A helical histidine, with hydrophobic side chains and a glutamate as neighbors, marks the binding site on cohesin loading complex subunit SCC4 homolog from Tetrapoda. The binder is an antibody Fv. All structures, and all verdicts on whether a swap improves, impairs or maintains binding, are computed rather than measured.

Target sequence: MLAAVLPTTNPIVSSSSQEQARWWLPYYTKWAMENDHSQPLTGKQALNILHMAIEPILAHGAVLDKGRAMFLVAKCQVASAASYSPQKKTEALESAILNLNEAKTYFGMVDCKEQIRDILYLQARLYNSLGRVQERNKCSMLFRQIHQELPSHGVSLLLRL

Starting design: VH: EVQLVESGGGLEQPGGSLRLSCAGSGFRIRYSPLTWVRQAPGKGLEWVSSIEVLLFSEYYADSVKGRFTISRDNSKNTLYLQMNSLRAEDTAVYYCAKKVFIPLPGGRIMGTLVWGQGTTVTVSS VL: DIVMTQSPLSLPVTPGEPASISCRSSQSLSQSDSNIYLDWYLQKSGQSPQLLIYLPPPWRSGVPDRFSGSGSGTDFTLKISRVEAEDVGFYYCMQSSLSRPTFGQGTKLEIK

In silico complex, binder last:
């Protein structure tokens, strides 16, 4: 199944490992988040696939791809946390918040305001689940500020290089 | 470069405790699946425990379940193995290992282990 | 868990002669979502295991040409075309397609 969805081009003929990481991270990201025509993945299955890619991307990937990877890791951690004990769930949500902070930093470098807005929304939900009201309120305020600055259409285009 | 350095081994009596450490460099332990593997004198390699950091899951071999605890400290980039209720059969060299992934031709991905030098644990009366 | 079964467990060899080590897995290794097959490790006395060869080709880890690996699915073989004295040690096959690596029992290669 996973081999059937991988690109057929051979990235090893590329002269750099950064080009190899750029080749397959967007593909894994899109495939892991989409459920429309393939077997749906659980958050745990998506994390298993992601941890194969995360280190090459963080070492060699473009800034936008680093942001996407950190955001996806956090979303998968949140999805997986539903089945955890209360203590383990708390650890997973706190880890997701840290990963979202890193994603926000990367998206800030390339001025991806739609992604930053979406991160703030998720962070507010996570802080609310953790009972951290002051942090939740701060994230909600920043979310509203950015949301008001953006077009009312929710559609965003992913540019692939 | 990925490097792993184990420490904390030593001589202990049955029923005692030790804590092994594995200091990582060249990677962030926060994102890395990590494993303890041991080798008793004159014997083969035996998986002991793994941590799936992104999944917040810890796994143990049946022979150590309930006695050993794997954990990490992300700020020190260090993996730990807390070994309690030690037995003579726990005598071994303990290795820390990191799973690494390398993309290969045709969209394949190879997974393999990078090993530390090991630390020796001896449990005897 | 995937059980790895190695044979032979002891392999005395005359220098210059070929050697062959078999490894069998209890489940197919070619069906993983990571497409990871099998590693061979060499452990020399007093050292940690070092990666010798991985399948499938191409494999390049600075290993002499006399080492080759083959196999797929559940059956794998490591061959040494001409054993040298420095090849002495324990050889392990390992699968790492799951979060729990599992090892063959080891093959002690030694000079007659």
């Amino acid at each position: 199944m996973l081999a059937a969805v991988l690109p057929t081009t051979n990235p090893i003929v590329s002269s750099s490992s950064q080009e190899q990481a750029r080749w397959w991270l967007p593909y894994y990201t899109k495939w892991a988040m989409e459920n429309d025509h393939s077997q749906p993945l659980t958050g745990k299955q998506a994390l298993n696939i992601l941890h194969m890619a995360i280190e090459p991307i963080l070492a060699h990937g473009a800034v936008l791809d680093k942001g996407r990877a950190m955001f996806l890791v956090a979303k998968c951690q949140v999805a997986s946390a539903a089945s955890y004990s209360p203590q383990k769930k708390t650890e997973a949500l706190e880890s997701a918040i840290l990963n979202l902070n890193e994603a926000k930093t990367y998206f800030g470098m390339v001025d991806c305001k739609e992604q930053i807005r979406d991160i703030l929304y998720l962070q507010a939900r996570l802080y609310n689940s953790l009972g951290r009201v002051q942090e939740r309120n701060k994230c909600s305020m920043l979310f509203r500020q950015i949301h008001q600055e953006l077009p009312s259409h929710g559609v965003s285009l992913l540019l692939r290089l | 470069e990925v490097q792993l350095v184990e420490s904390g081994g030593g001589l202990e009596q049955p029923g005692g405790s030790l804590r092994l450490s594995c200091a990582g460099s060249g990677f962030r332990i926060r994102y890395s699946p990590l494993t303890w593997v041991r080798q008793a004198p004159g014997k083969g390699l035996e998986w002991v425990s793994s941590i799936e950091v992104l999944l917040f899951s810890e796994y143990y071999a049946d022979s150590v379940k309930g006695r050993f605890t794997i954990s990490r400290d992300n700020s020190k980039n260090t993996l730990y193995l807390q070994m309690n209720s030690l037995r003579a059969e726990d005598t071994a060299v303990y290795y820390c290992a990191k799973k690494v992934f390398i993309p290969l031709p045709g969209g394949r991905i190879m997974g393999t282990l990078v090993w530390g030098q090991g630390t020796t644990v001896t449990v005897s009366s | 868990d995937i059980v790895m079964t190695q044979s032979p467990l002891s392999l005395p060899v005359t220098p210059g002669e070929p050697a062959s080590i078999s490894c069998r897995s209890s489940q197919s290794l070619s069906q993983s979502d990571s497409n990871i097959y099998l590693d061979w490790y060499l452990q020399k006395s007093g050292q940690s295991p070092q990666l010798l060869i991985y399948l499938p080709p191409p494999w390049r880890s600075g290993v002499p040409d006399r080492f080759s690996g083959s196999g797929s699915g559940t059956d794998f073989t490591l061959k040494i075309s001409r054993v040298e004295a420095e090849d002495v040690g324990f050889y392990y096959c390992m699968q790492s397609s799951l979060s729990r690596p599992t090892f063959g029992q080891g093959t002690k290669l030694e000079i007659k």

H: and L: mark the antibody's heavy and light chains, each numbered sequentially. Target residues carry no prefix.

Initially, H:Pro33, H:Leu54 and H:Phe101 rest against that histidine, His51. Glu55 accepts a hydrogen bond from H:Ser32 and forms a salt bridge with H:Lys98, while Glu102 engages H:Arg28, H:Arg30 and H:Tyr31. CDR-H2 extends toward Lys44 and Lys88.

## Candidate 1

The combination of H:L55F, H:S57P, H:G106D and L:D33E ranks worse than the starting design. In the original CDR-H2, H:Leu55 lies against Lys44 and Leu47 with a backbone hydrogen bond to Tyr84, and H:Ser57 bonds to Lys88. The other two positions lack stable contacts. Proline removes the serine hydroxyl and may distort the loop, but the candidate cannot be placed reliably enough to tell.

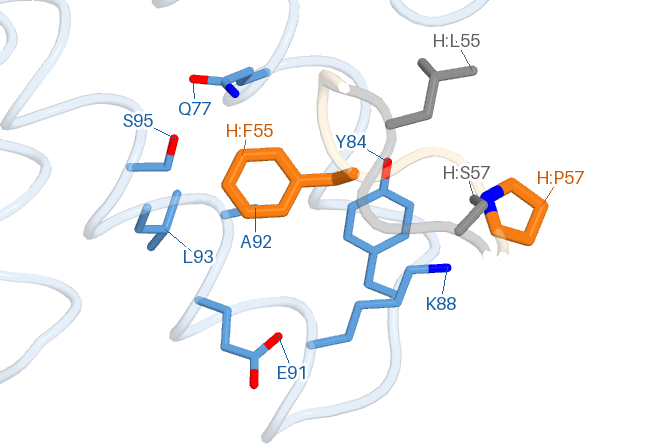
H:L55F and H:S57P are overlaid on the earlier pose near Tyr84, Lys88 and Glu91, with old side chains gray, new ones orange and target residues blue. Dashes in these pictures mark polar contacts in a single prediction; the text counts only contacts that most of the models share.

## Candidate 2

With H:S32E and H:F101L, predicted affinity decreases sharply from the start. H:Ser32 in CDR-H1 originally bonds to Glu55, and H:Phe101 in CDR-H3 covers His51 and Met52. The new binding geometry is uncertain. A glutamate beside Glu55 would plausibly be repelled, although the loss of the aromatic ring may also contribute.

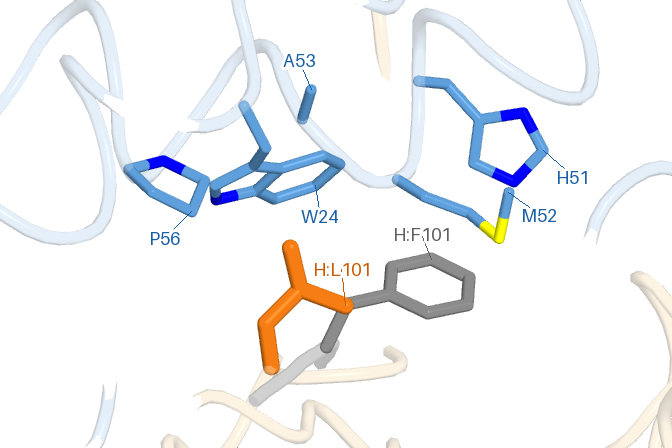
H:F101L is superimposed on the earlier pose beside Trp24, His51 and Met52.

## Candidate 3

A candidate carrying H:R30K, H:F56Y, H:F101W and L:D33E greatly underperforms the start in silico. Beforehand, H:Arg30 bonds to Asn99 and Glu102, and H:Phe56 nestles among Gln77, Lys88, Glu91, Ala92 and Ser95. Each swap conserves charge or aromaticity, yet no dependable pose emerges. Lysine's shorter reach, the added hydroxyl or a bulkier ring against His51 and Met52 could each be responsible.

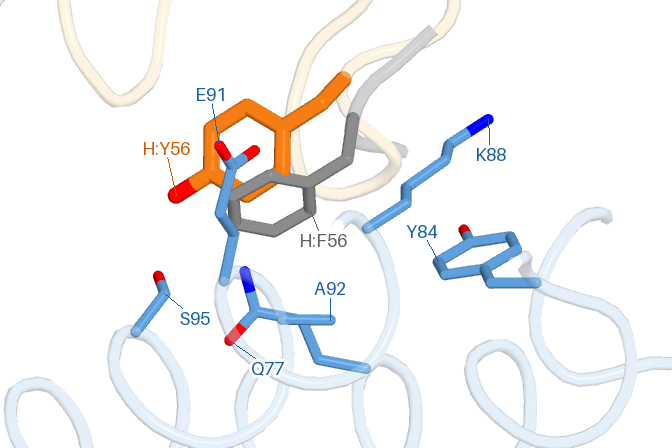
H:F56Y is laid onto the earlier pose among Gln77, Lys88, Glu91, Ala92 and Ser95.

## Candidate 4

Together, H:S57D, H:F101Y, H:I102A and H:P103F are predicted to strengthen binding, and all four carry forward in the best design so far. Where serine only hydrogen-bonds to Lys88, H:Asp57 forms salt bridges with Lys44 and Lys88, matching a negative charge to a positive patch.

In the shifted pose, H:Tyr101 retains the packing on His51 and Met52, reaches Trp24 and adds a hydrogen bond to His51. H:Phe103 lies against the aromatic Trp23, Trp24 and Tyr27 and makes a backbone hydrogen bond to Gln20, whereas proline merely grazes Gln20 and Trp24. H:Ala102 just brushes Gln20. Better charge pairing and broader packing may both contribute.

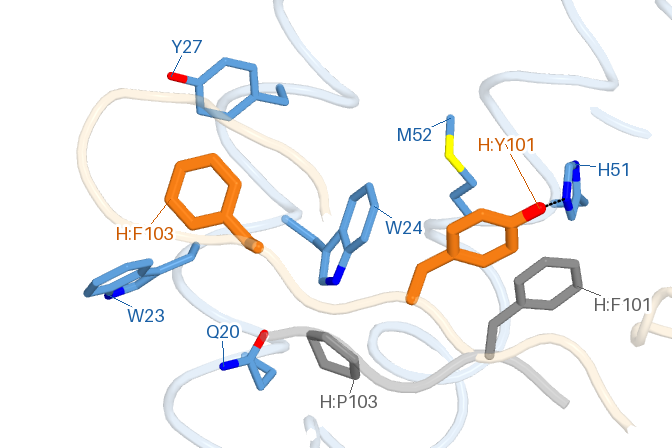
H:F101Y and H:P103F appear with Gln20, Trp23, Trp24, Tyr27, His51 and Met52.

## Candidate 5

Adding H:R30H, H:Y31G, H:P105R and L:Y54V gives a design that ranks far worse than candidate 4. The swaps remove the arginine paired with Glu102 and the tyrosine that bonds to it while covering Ile54, Leu58 and Met70. They also replace H:Pro105, which rests on Trp23, and framework residue L:Tyr54, which skims Ile12. The new complex is too uncertain to interpret, but stripping CDR-H1 of these side chains is a plausible cause.

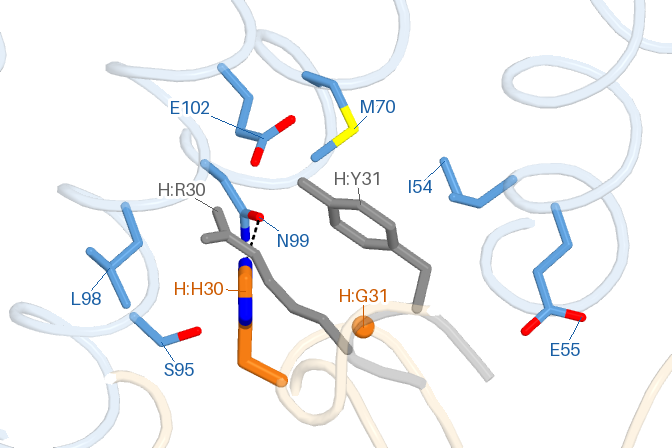
H:R30H and H:Y31G are shown near Ile54, Met70, Asn99 and Glu102.

## Candidate 6

The pair H:S32I and H:Y101M is predicted to weaken binding greatly relative to candidate 4. Isoleucine lacks the hydroxyl that serine offers Glu55, and methionine lacks the phenolic ring that meets Trp24, His51 and Met52. Either loss could matter, and there is no trustworthy pose to distinguish them.

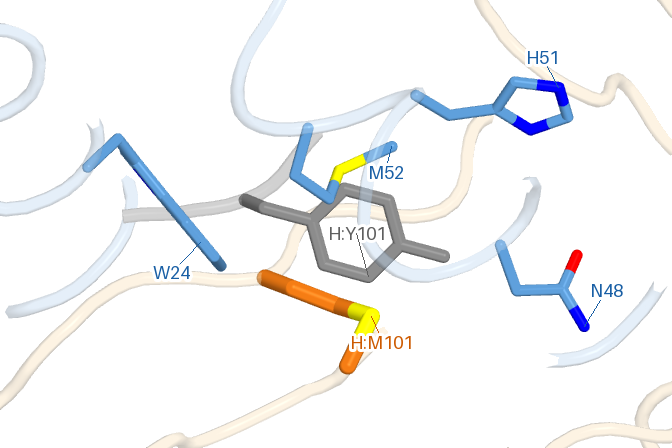
H:Y101M is shown with Trp24, Asn48, His51 and Met52.

## Candidate 7

With H:S32F and H:G111D, the design again ranks far worse than candidate 4. H:Gly111 has no lasting target contact to lose, whereas H:Ser32 bonds to Glu55. Phenylalanine cannot supply that bond and may crowd the site, though replacing glycine could also disturb CDR-H3. The resulting arrangement is unresolved.

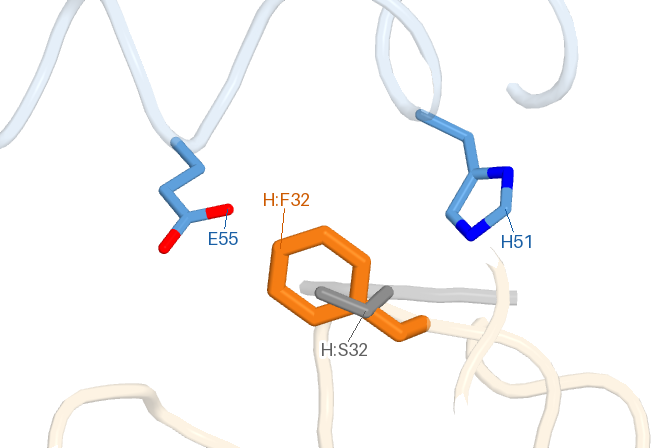
H:S32F is drawn beside His51 and Glu55.

## Candidate 8

H:F27H, H:Y31E, H:E58D and H:F103D together bring a large decrease in predicted affinity from candidate 4. H:Phe27 only brushes Glu55 beforehand, and H:Glu58 has no regular partner. No reliable structure results, but the other swaps look costlier: acids replace the rings facing hydrophobic surfaces around Leu58 and Trp24, and H:Glu31 could also repel Glu102.

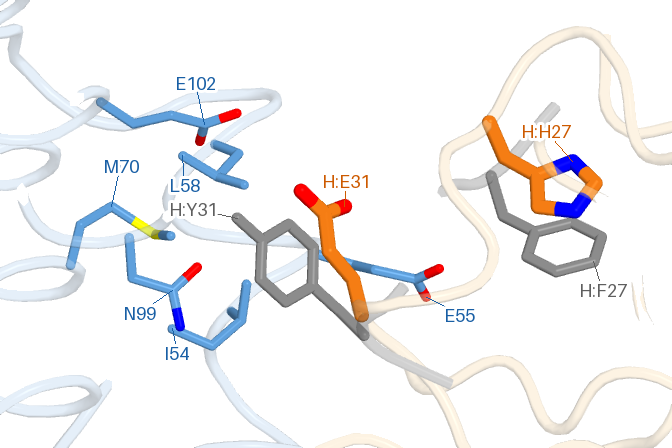
H:Y31E and H:F27H appear near Ile54, Glu55, Leu58, Met70 and Glu102.

## Candidate 9

H:F103I with L:R60F ranks about level with candidate 4, and neither swap is kept. Although the pose moves, H:Ile103 preserves the backbone bond to Gln20 and the packing against Trp23, Trp24 and Tyr27. This patch therefore seems to accept aliphatic as well as aromatic side chains. In CDR-L2, only faint contacts with Pro11 and Ile12 disappear.

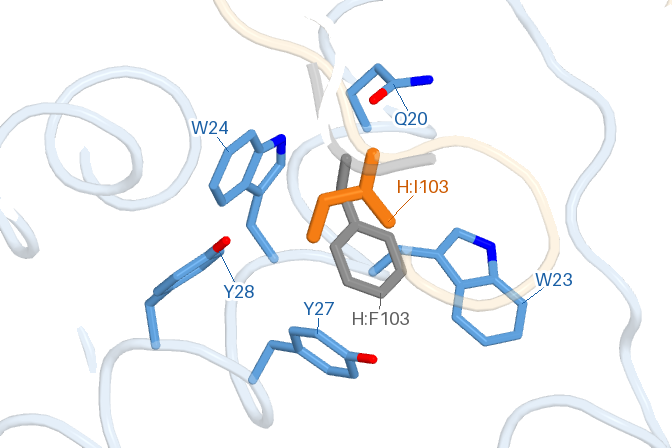
H:F103I is shown among Gln20, Trp23, Trp24, Tyr27 and Tyr28.

## Candidate 10

With H:E52N and H:L55T, the design outperforms candidate 4 in silico by a wide margin and becomes the best design so far. H:Glu52 in CDR-H2 has no consistent partner, but the neutral amide of H:Asn52 hydrogen-bonds to Asn48, and the residue rests against His51. The smaller H:Thr55 keeps leucine's contact with Leu47 while giving up Lys44 and Tyr84.

As the pose adjusts, H:Leu54 gains Leu50, H:Arg30 loses its salt bridge to Glu102, and H:Phe103 leaves Trp23. A closer fit along the His51 helix may outweigh these losses, although neither swap is tested alone.

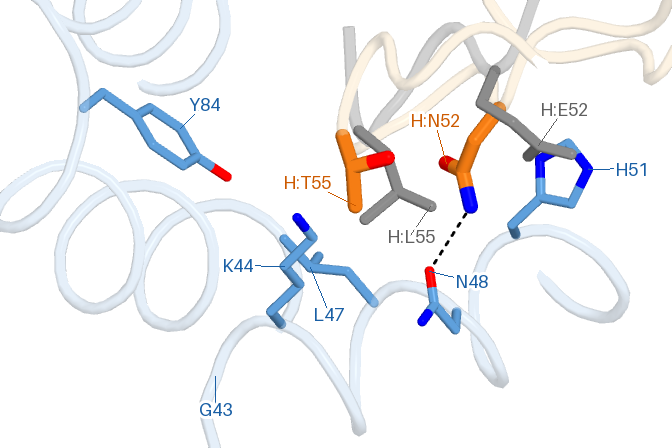
H:L55T and H:E52N are drawn with Lys44, Leu47, Asn48, His51 and Tyr84.

## Candidate 11

The set H:Y31W, H:G106S, H:I109V and L:R60I ranks worse than candidate 10. Of these positions, only H:31 consistently touches the target. Tryptophan still covers Ile54, Leu58 and Met70 and adds Glu55, but loses tyrosine's hydrogen bonds to Asn99 and Glu102. That loss, combined with greater bulk, may explain the decline, which occurs even though H:Arg30 regains Glu102 and H:Phe103 regains Trp23.

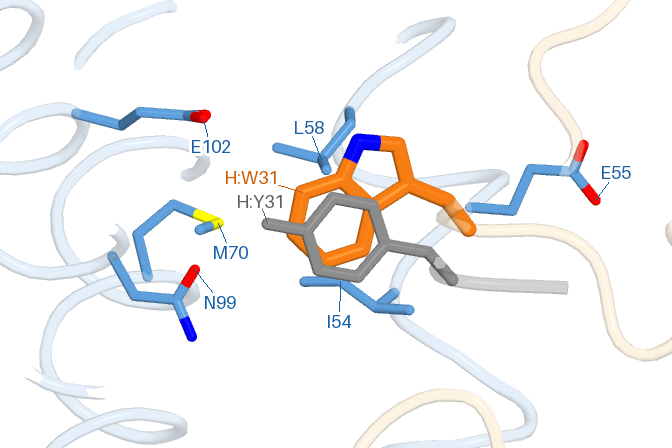
H:Y31W is shown with Ile54, Glu55, Leu58, Met70, Asn99 and Glu102.

## Candidate 12

H:D57N, H:P105E, H:G107R and L:P58A leave predicted affinity essentially unchanged, so candidate 10 stays. H:Asn57 trades the salt bridges with Lys44 and Lys88 for a hydrogen bond to Lys88. The other positions lack persistent contacts before and after. A neutral polar residue thus appears adequate beside these lysines in this background.

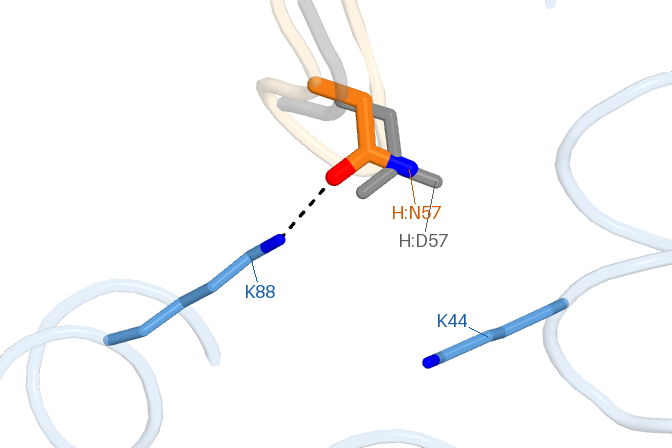
H:D57N appears beside Lys44 and Lys88.

## Candidate 13

Combining H:Y31L and H:I109L roughly matches candidate 10 in silico, and the swaps are not retained. H:Leu31 loses tyrosine's hydrogen bonds and only skims the surface around Ile54, Leu58 and Met70. H:Leu109, however, settles against Trp24 and Met52, where isoleucine has no stable contact in candidate 10. The altered pose also restores the salt bridge from H:Arg30 to Glu102 and adds packing on Lys44 and Gln20. These gains may offset the missing tyrosine.

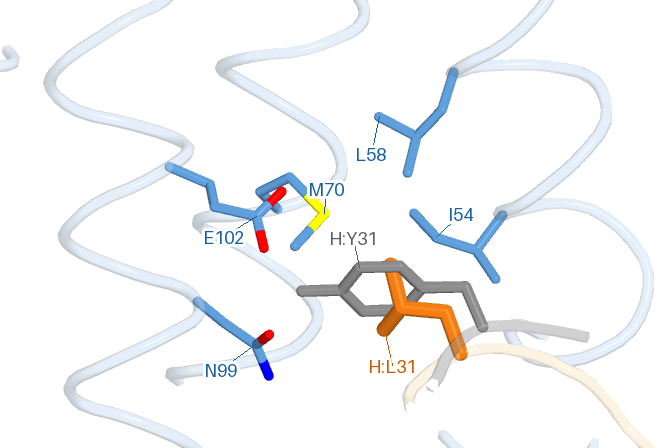
H:Y31L is drawn near Ile54, Leu58, Met70, Asn99 and Glu102.

## Candidate 14

H:S32D, H:V100L, H:G107Q and L:R60L are jointly predicted to weaken binding substantially compared with candidate 10. H:Asp32 puts a negative charge close to Glu55 in place of serine's hydrogen bond, making repulsion a likely cause. H:Leu100 grazes Glu55, and L:Leu60 remains unengaged. New contacts in the shifted pose, from H:Gln107 to Trp23, H:Thr55 to Tyr84 and H:Arg72 to Glu91, do not compensate.

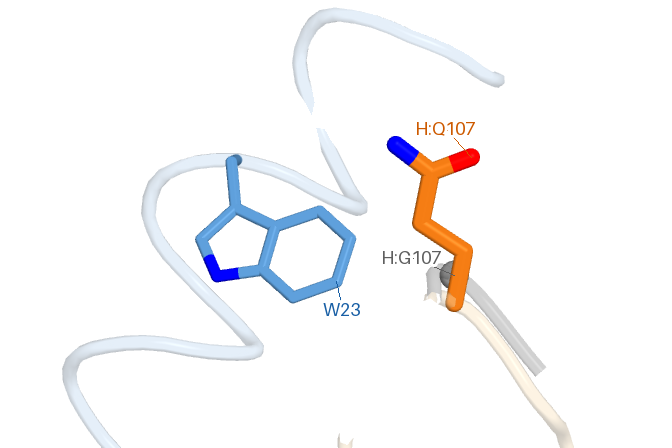
H:G107Q is shown beside Trp23, with the previous binder overlaid on the new pose.

## Final design

Candidate 10 is the best overall, carrying H:E52N, H:L55T, H:S57D, H:F101Y, H:I102A and H:P103F. It ranks far better than the start, and its interface is predicted with moderate confidence.

Final sequence: VH: EVQLVESGGGLEQPGGSLRLSCAGSGFRIRYSPLTWVRQAPGKGLEWVSSINVLTFDEYYADSVKGRFTISRDNSKNTLYLQMNSLRAEDTAVYYCAKKVYAFLPGGRIMGTLVWGQGTTVTVSS VL: DIVMTQSPLSLPVTPGEPASISCRSSQSLSQSDSNIYLDWYLQKSGQSPQLLIYLPPPWRSGVPDRFSGSGSGTDFTLKISRVEAEDVGFYYCMQSSLSRPTFGQGTKLEIK

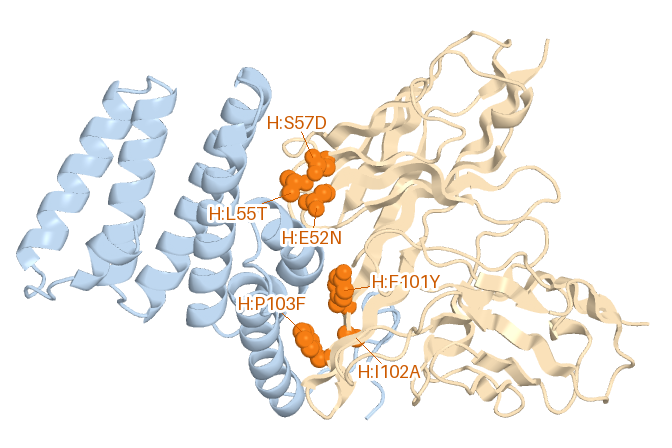
The final complex shows the target in pale blue and the binder in pale orange, with side chains that differ from the start as orange spheres.

## What the predictions favor

The heavy chain carries the modelled interface. Along the His51 helix, the predictions favor a neutral amide at H:52 together with a compact threonine at H:55, supported by hydrophobic H:Pro33, H:Val53 and H:Leu54. H:Phe56 covers Glu91 and Ser95, and H:57 suits an acid or amide facing Lys88. H:103 accepts phenylalanine or isoleucine against Trp24. H:Tyr101 arrives with an improvement but is not among the main final contacts, so its role is less certain.

The target's glutamates are best met by hydrogen-bond donors and positive charges: H:Ser32 and H:Lys98 at Glu55, and H:Tyr31 and H:Arg28 at Glu102. The predictions argue against acidic or bulky residues at H:32, acids facing the hydrophobic patches, and glycine or tryptophan at H:31. Because every candidate combines swaps, these preferences for individual positions remain inferences.